The starting design was a 64-residue minibinder with three helices, set against an anti-sigma factor antagonist from Thermomonosporaceae.

Target sequence: MAECAVTGRAVAGRAVIVLAGELGVDTVQHAEQRMRALRREHGEHVVLDLSGLRFLDSAGLSLLLRFYLAAEGRGGSAVLAGPLSGEVLYVLQVTHVDRRLPVHPTLDDALAAPPPPGGGTGVPPSG

Starting binder: DDDDEDIEEYAKRNPDDAEPIALLRFLRFLKKLTKKLKKSGFSRKEIRKIELKLYKKVIEALDA

The two are predicted to dock like this:
Amino acid sequence: MAECAVTGRAVAGRAVIVLAGELGVDTVQHAEQRMRALRREHGEHVVLDLSGLRFLDSAGLSLLLRFYLAAEGRGGSAVLAGPLSGEVLYVLQVTHVDRRLPVHPTLDDALAAPPPPGGGTGVPPSG
Amino acid sequence: DDDDEDIEEYAKRNPDDAEPIALLRFLRFLKKLTKKLKKSGFSRKEIRKIELKLYKKVIEALDA
């Protein structure tokens, strides 16, 4: 049975969203709803922690790329954090998603780097 | 449905960003194919091999 645990928290002005388990055709709808809610709750500059992810298919790839592009369009950002399994890393490399979506070796590395410059600020505008 | 609107909305706002738009449309097709193959009894390993072959052929055609 395919499951994807999606949790989130705010860390130093970033939304850290953890995806663990399997992100694919059977889990992507629930994962997407959770990811959008957590971004709204915790911030527009997102780190997607994939260190617990063990499976990723074309539906999951689509979600990651769409989420990234939406974040840029909202003036925010999204990056990925590993360590990635070899299988997940291979899928990101062969599809070239890793060329558009920044991938950091660890969550600590992702949090140490400033958000990508798409939005221009480290603080979301007040509503 | 929601995927279709997100992709097409992004394409309207970013018409010059052709590569991610093309990739997203292709991944949408692969997602539909994945659902069909699962219903036909293919394992997820078999489906992954099929999808990766299709993706590699598309990338080779674009990069050639």

The binder's helix 2 ran across the middle of the site, laying Leu23, Leu24 and Leu27 on the target helix from Ser58 to Arg66. Helix 1 brought Asp3 and Asp6 to the target's Arg66, although both also lay near its like-charged Glu32. Helix 3 rested Leu52, Tyr55 and Ile59 on the target's stretch from Tyr90 to His96.

All structures and outcomes here were computed rather than measured, so every effect on binding is a prediction. Each round began from the parent, the best design up to that point, and its changes were kept only if they improved on it.

Round 1 combined L24V, L27F and Y55R. Put simply, the binder was predicted to stick far less tightly. No reliable placement on the target emerged. The two leucines had covered the target's central helix, and Tyr55 had lain against target Val94 and Thr95. Reshaping that packing while adding a charge probably spoiled the fit, though no single change could be blamed.

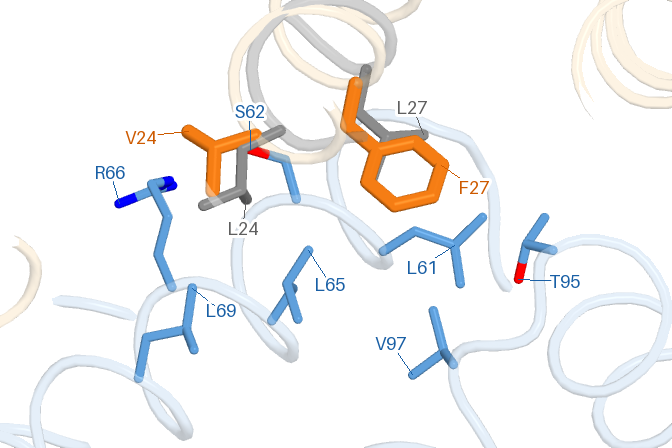
L27F and L24V near target Leu61, Ser62, Leu65 and Arg66, with old side chains in gray, new ones in orange and target residues in blue. Here and below, any dashes link polar atoms that lie close in one sampled model; the text follows the consensus of the predictions, so the two can differ.

Introducing L24W, T34H and R48Y in round 2 sharply lowered predicted affinity. Trp24 lost the leucine's hold on target Leu65 and Arg66, Tyr48 met target Asp57 in place of Leu56 and Glu87, and His34 stayed on target Val25. The binder shifted, perhaps because tryptophan was too bulky for the center of the interface.

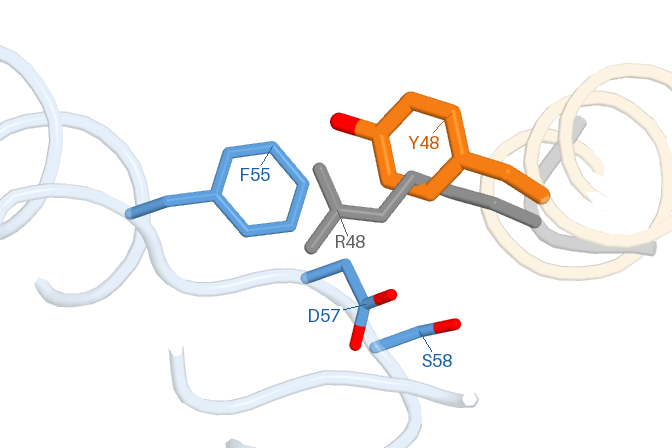
R48Y near target Phe55, Asp57 and Ser58, with the old binder laid onto the new pose.

In the D3Q variant of round 3, predicted recognition of the target was essentially intact. Glutamine removed the repulsion from target Glu32, but the salt bridges from binder positions 3 and 6 to target Arg66 went too. The effects may have cancelled.

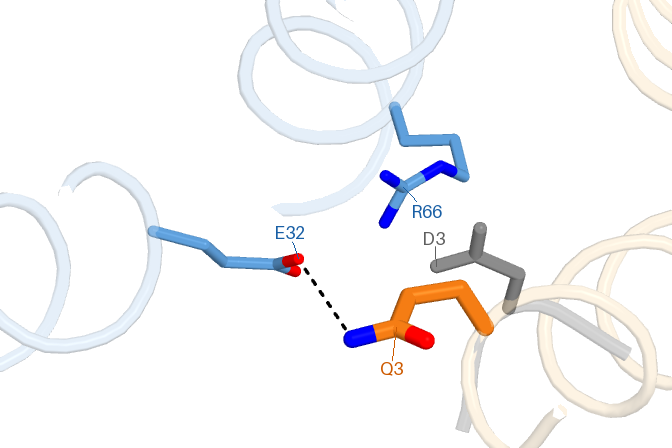
D3Q beside target Glu32 and Arg66.

When the binder took on I7E, Y10F and Y55S in round 4, its modeled engagement was impaired. Glu7 made no lasting contact, and Phe10 still leaned on target Leu69. Ser55 hardly reached target Val94 and Thr95, which made the missing aromatic ring a plausible, though unisolated, cause.

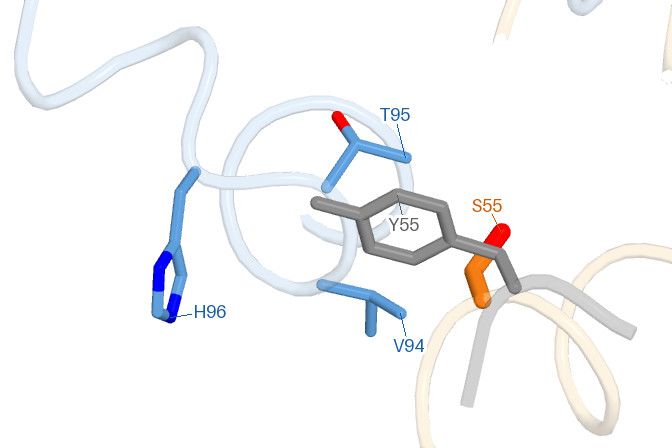
Y55S beside target Val94, Thr95 and His96.

Summary for R48L in round 5: a neutral change in predicted binding. The helix 3 arginine had formed a salt bridge with target Glu87 and a hydrogen bond to the backbone of target Leu56. Leucine instead nestled against target Phe55, Asp57 and Val91, apparently an even trade of polar bonds for packing.

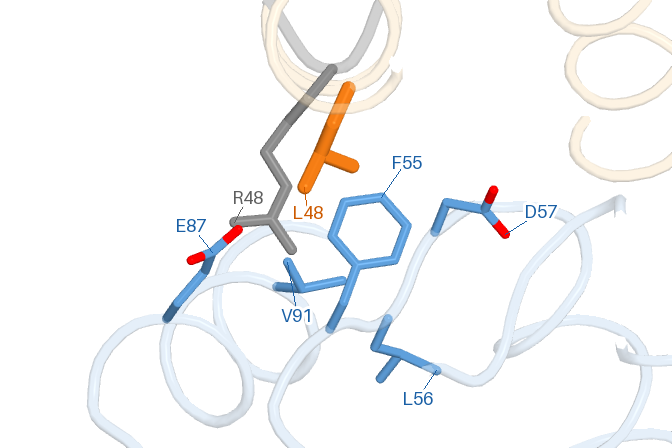
R48L among target Phe55, Leu56, Asp57, Glu87 and Val91.

The way I see it, D3F in round 6 was a non-event for predicted binding. The ring spread over a patch including target Leu63, Phe67 and Ala70, while target Arg66 lost its salt bridges to binder positions 3 and 6. Touching more of the target did not by itself make a better design.

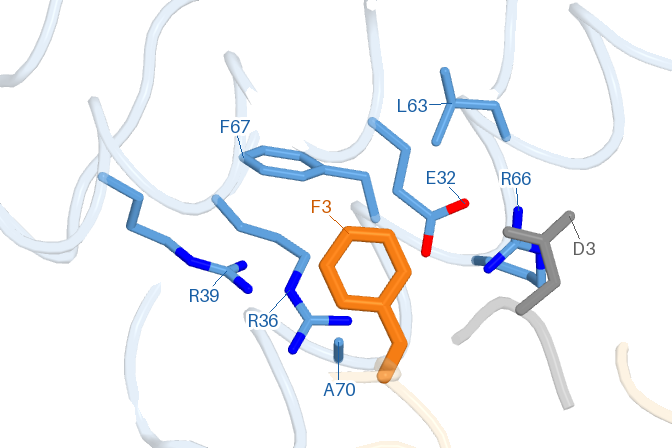
D3F near target Arg36, Leu63, Arg66, Phe67 and Ala70, with the old binder laid onto the new pose.

Round 7 brought K31A, R48T and L62V. Put simply, the binder was expected to stick about as before. Ala31 stayed on target Ala59 and added a backbone hydrogen bond to target Ser58, whereas Thr48 gave up the arginine's bonds and Val62 had no stable partner. The binder also shifted, with gains and losses seemingly in balance.

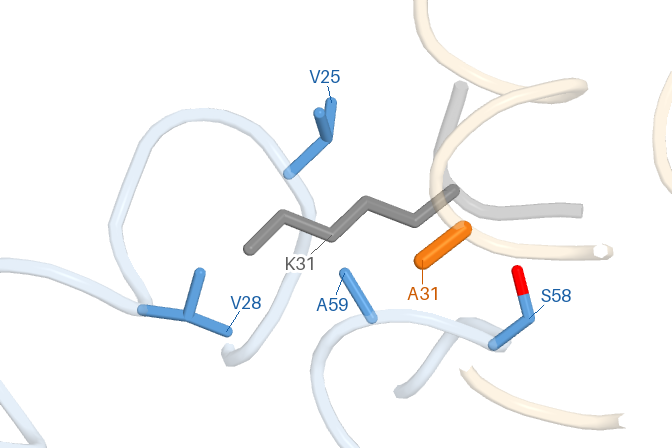
K31A near target Val25, Val28, Ser58 and Ala59.

Introducing R48A in round 8 lowered predicted affinity. Alanine touched only target Phe55, and the bonds to target Leu56 and Glu87 were gone. It probably replaced less of the lost interaction than leucine had. Threonine had been tolerated with even less contact, but its companion changes may have compensated.

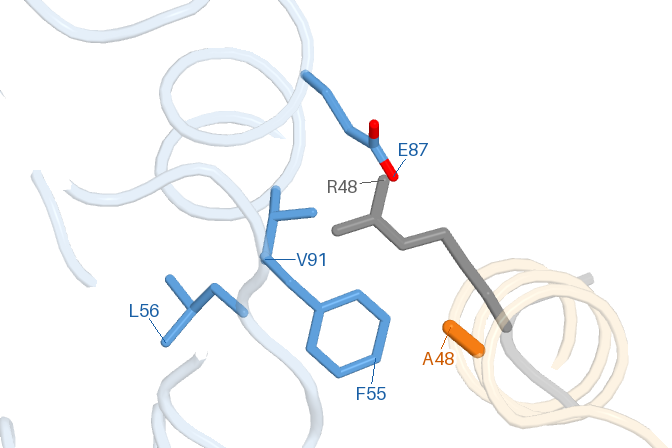
R48A near target Phe55, Leu56, Glu87 and Val91.

In the D6M variant of round 9, predicted recognition was better. Asp6 had paired with target Arg36 and Arg66 while sitting near target Glu32. Methionine lay along target Ala70, Gly73 and Arg74, and the binder's Asp3 picked up salt bridges to target Arg36 and Arg39. Helix 1 thus seemed to gain packing and shed a repulsion while still pairing its charges. This variant became the parent.

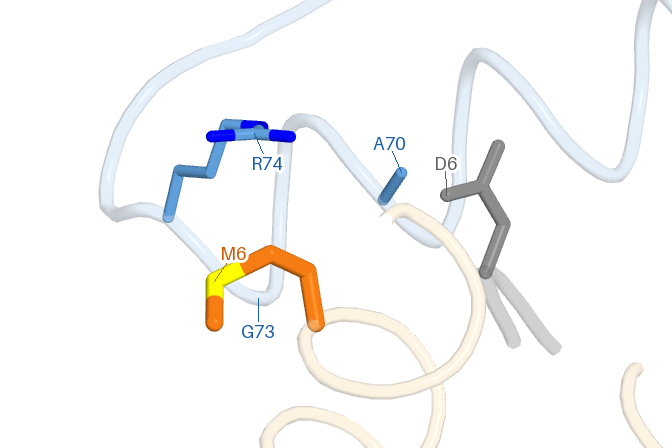
D6M beside target Ala70, Gly73 and Arg74, with the old binder laid onto the new pose.

Once the binder took on D2V in round 10, its computed engagement was impaired. Asp2, in the N-terminal loop, had only grazed target Arg74, and valine found no steady partner. The cost may have been indirect, since neighboring Asp3 lost its bridges to target Arg36 and Arg39.

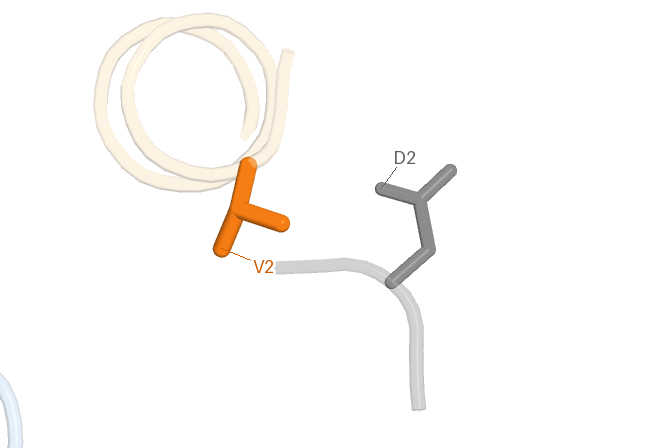
D2V, with the old binder laid onto the new pose and no target residue close enough to draw.

Summary for L23V in round 11: a predicted setback. This helix 2 position touched target Leu65 both before and after, so the local contacts did not explain it. The shorter, branched valine may have packed less snugly or suited the helix less well, and the binder's Asp3 also lost its bridge to target Arg39.

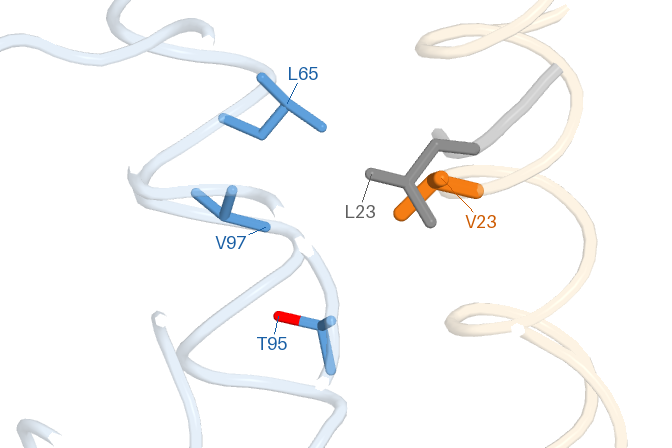
L23V near target Leu65, Thr95 and Val97.

As I read it, R28E in round 12 was a gain for predicted binding. The helix 2 arginine had merely brushed target Ser62, whereas glutamate formed a salt bridge with target Arg66. Reversing the charge likely turned an idle position into a match for this basic surface. R28E joined D6M in the parent.

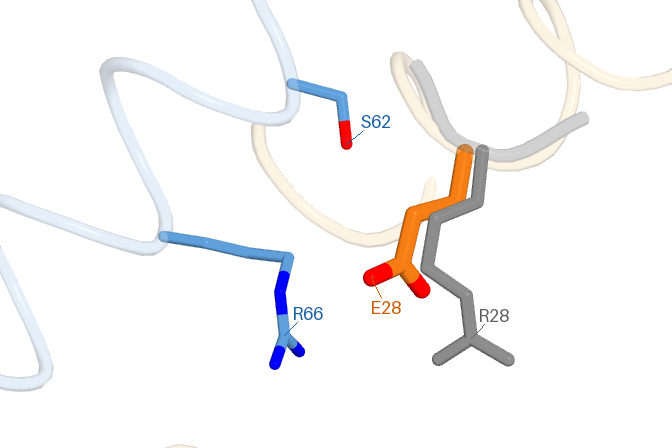
R28E beside target Ser62 and Arg66.

Round 13 tried I7D. Put simply, the binder was predicted to stick less tightly. In this parent, Ile7 of helix 1 sat against target Arg66, Leu69 and Ala70, and aspartate kept none of those contacts. Even beside an arginine, this spot appeared to need a nonpolar side chain more than a negative charge.

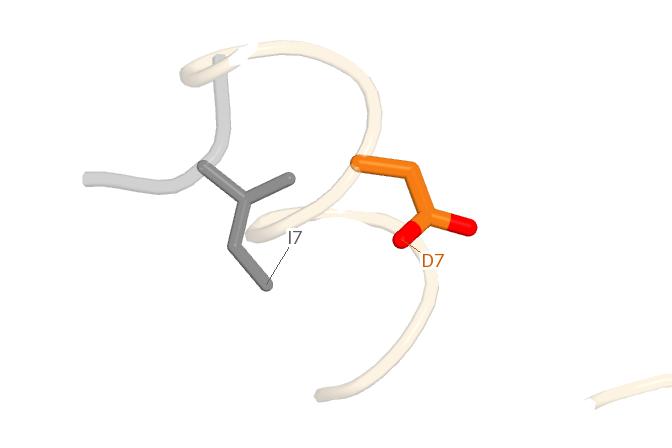
I7D, with the old binder laid onto the new pose and no target residue near enough to show.

Introducing E51Q in round 14 lowered computed affinity. Both side chains reached from helix 3 to hydrogen-bond with target Ser58, leaving the cause unclear. A charged carboxylate may have been the stronger acceptor. Farther off, the binder's Arg13 and Glu19 lost their bonds to target Gly73 and Arg100, respectively.

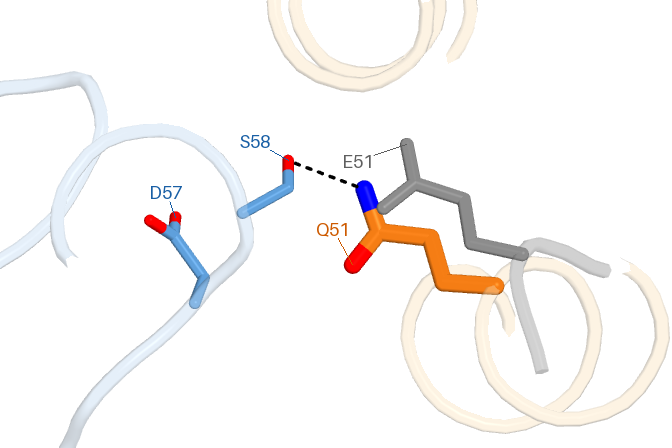
E51Q beside target Asp57 and Ser58.

In round 15's variant, carrying K31A, R48T and I59V, predicted recognition was better. Ala31 and the binder's Glu51 each gained a hydrogen bond with target Ser58, and Val59 touched target Thr95 as well as His96. Thr48 surrendered the arginine's bonds and only skimmed target Phe55. K31A and R48T had also appeared in the neutral round 7, but on a different parent, so I59V could not take sole credit. All three were carried forward.

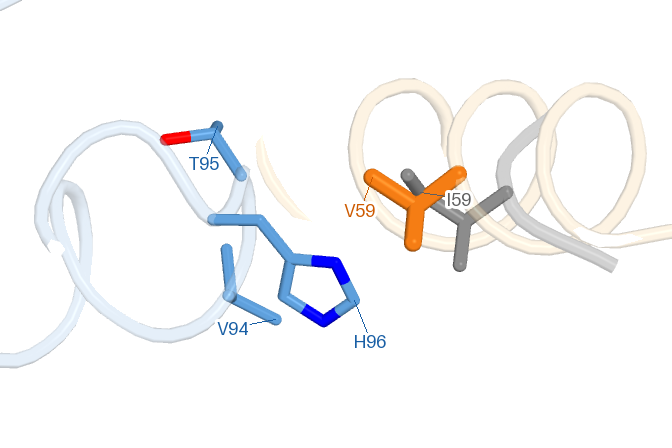
I59V near target Val94, Thr95 and His96.

When the binder took on I7Y, L27R and R44K in round 16, its predicted engagement was severely impaired, and no trustworthy bound arrangement was found. Ile7 had covered target Leu69 and Ala70, Leu27 had pressed on target Leu61 and Ser62, and Arg44 had paired with target Glu22. A charge at the central position 27 was a likely culprit, though either other change could have contributed.

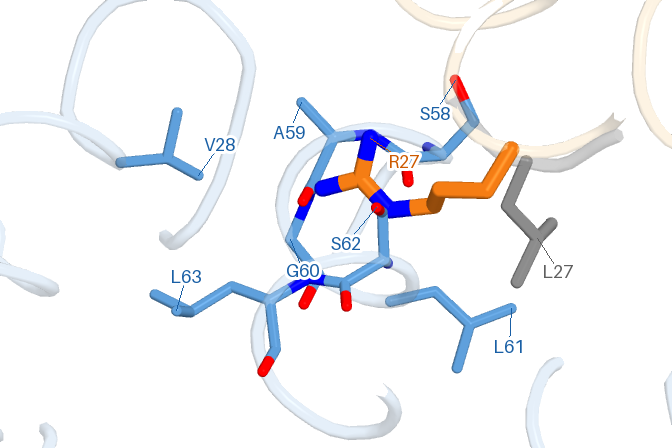
L27R near target Ser58, Leu61 and Ser62, with the variant laid onto the earlier design's pose.

Summary for D1P, D2S and I7V in round 17: neutral for predicted binding. Ser2 lost the salt bridge to target Arg74, while Pro1 made a backbone hydrogen bond to it. Val7 let go of target Arg66 but held Leu69 and Ala70, consistent with a nonpolar residue suiting this position. The parent stayed as it was.

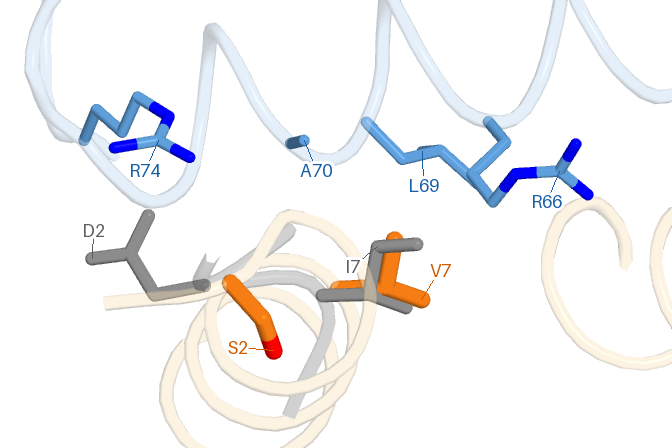
I7V and D2S near target Arg66, Leu69, Ala70 and Arg74.

To my eye, D4E, Y10W and E19K in round 18 were together a gain for predicted binding. Glu4 preserved a salt bridge to target Arg66, Trp10 lay on target Leu69 and Glu72 as tyrosine had, and Lys19 lost a faint contact with target Arg100. The contacts offered no clear explanation, although a broader ring or a longer acid might have fitted better. All three entered the parent.

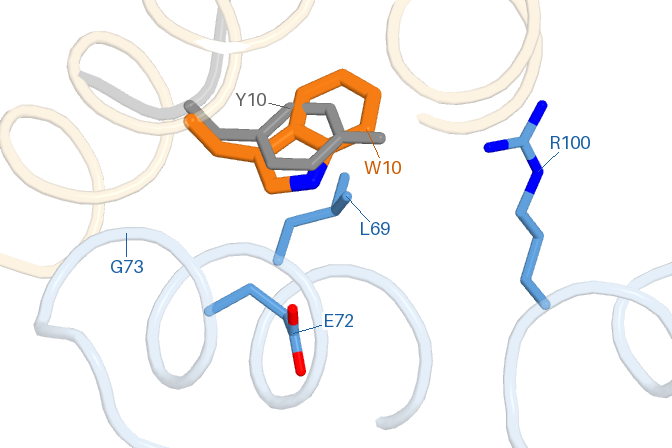
Y10W near target Leu69, Glu72, Gly73 and Arg100.

Round 19 combined E4N, P20V and L24D. Put simply, the binder was expected to hold on less tightly. Asn4 replaced a salt bridge to target Arg66 with a hydrogen bond, and Val20 added contact with target Leu65. Asp24 gained a bridge to target Arg66 but left Ser62 and Leu65, and that bridge may not have repaid the lost leucine packing.

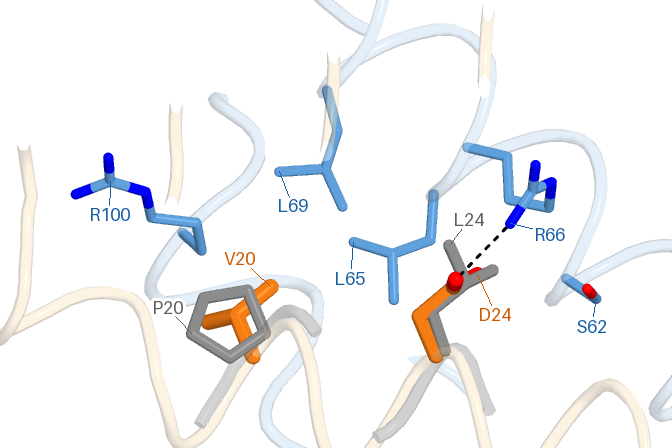
L24D and P20V near target Ser62, Leu65, Arg66, Leu69 and Arg100.

The best design was the one from round 18, predicted to bind far better than the start. It carried D4E, D6M, Y10W, E19K, R28E, K31A, R48T and I59V.

Final binder: DDDEEMIEEWAKRNPDDAKPIALLRFLEFLAKLTKKLKKSGFSRKEITKIELKLYKKVVEALDA

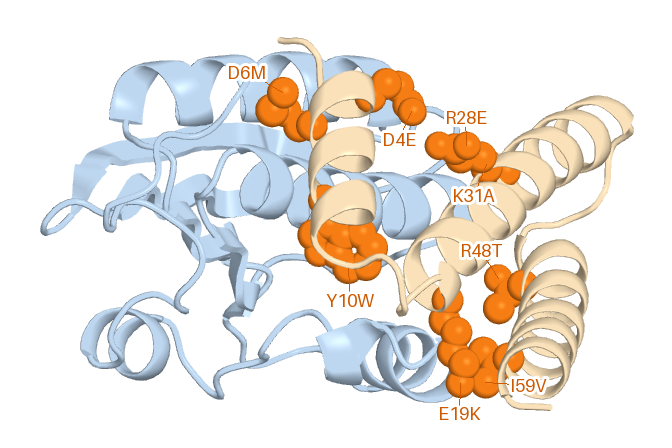
The whole final complex, with the target in pale blue, the binder in pale orange and side chains that differ from the start as orange spheres.

For this target, the predictions favored a hydrophobic center, with binder leucines 23, 24 and 27 over target Leu61, Ser62 and Leu65, and Tyr55 and a small aliphatic residue at 59 against the target's stretch from Val91 to His96. On helix 1, they favored methionine at 6, isoleucine or valine at 7 and an aromatic ring at 10, covering the area around target Leu69 and Ala70.

Around that center, the favored design matched charges. Binder acids at 3, 4, 17 and 28 faced target Arg36, Arg39, Arg66 and Arg100, while Lys38 and Arg44 met target Asp26 and Glu22. Glu51 and the backbone of Ala31 held target Ser58. The predictions argued against shortening the binder's Leu23, neutralizing Glu51, or placing valine at 2, aspartate at 7 or alanine at 48. On the less direct evidence of combined changes, they also disfavored charge or extra bulk at 24 and 27, and losing the ring at 55.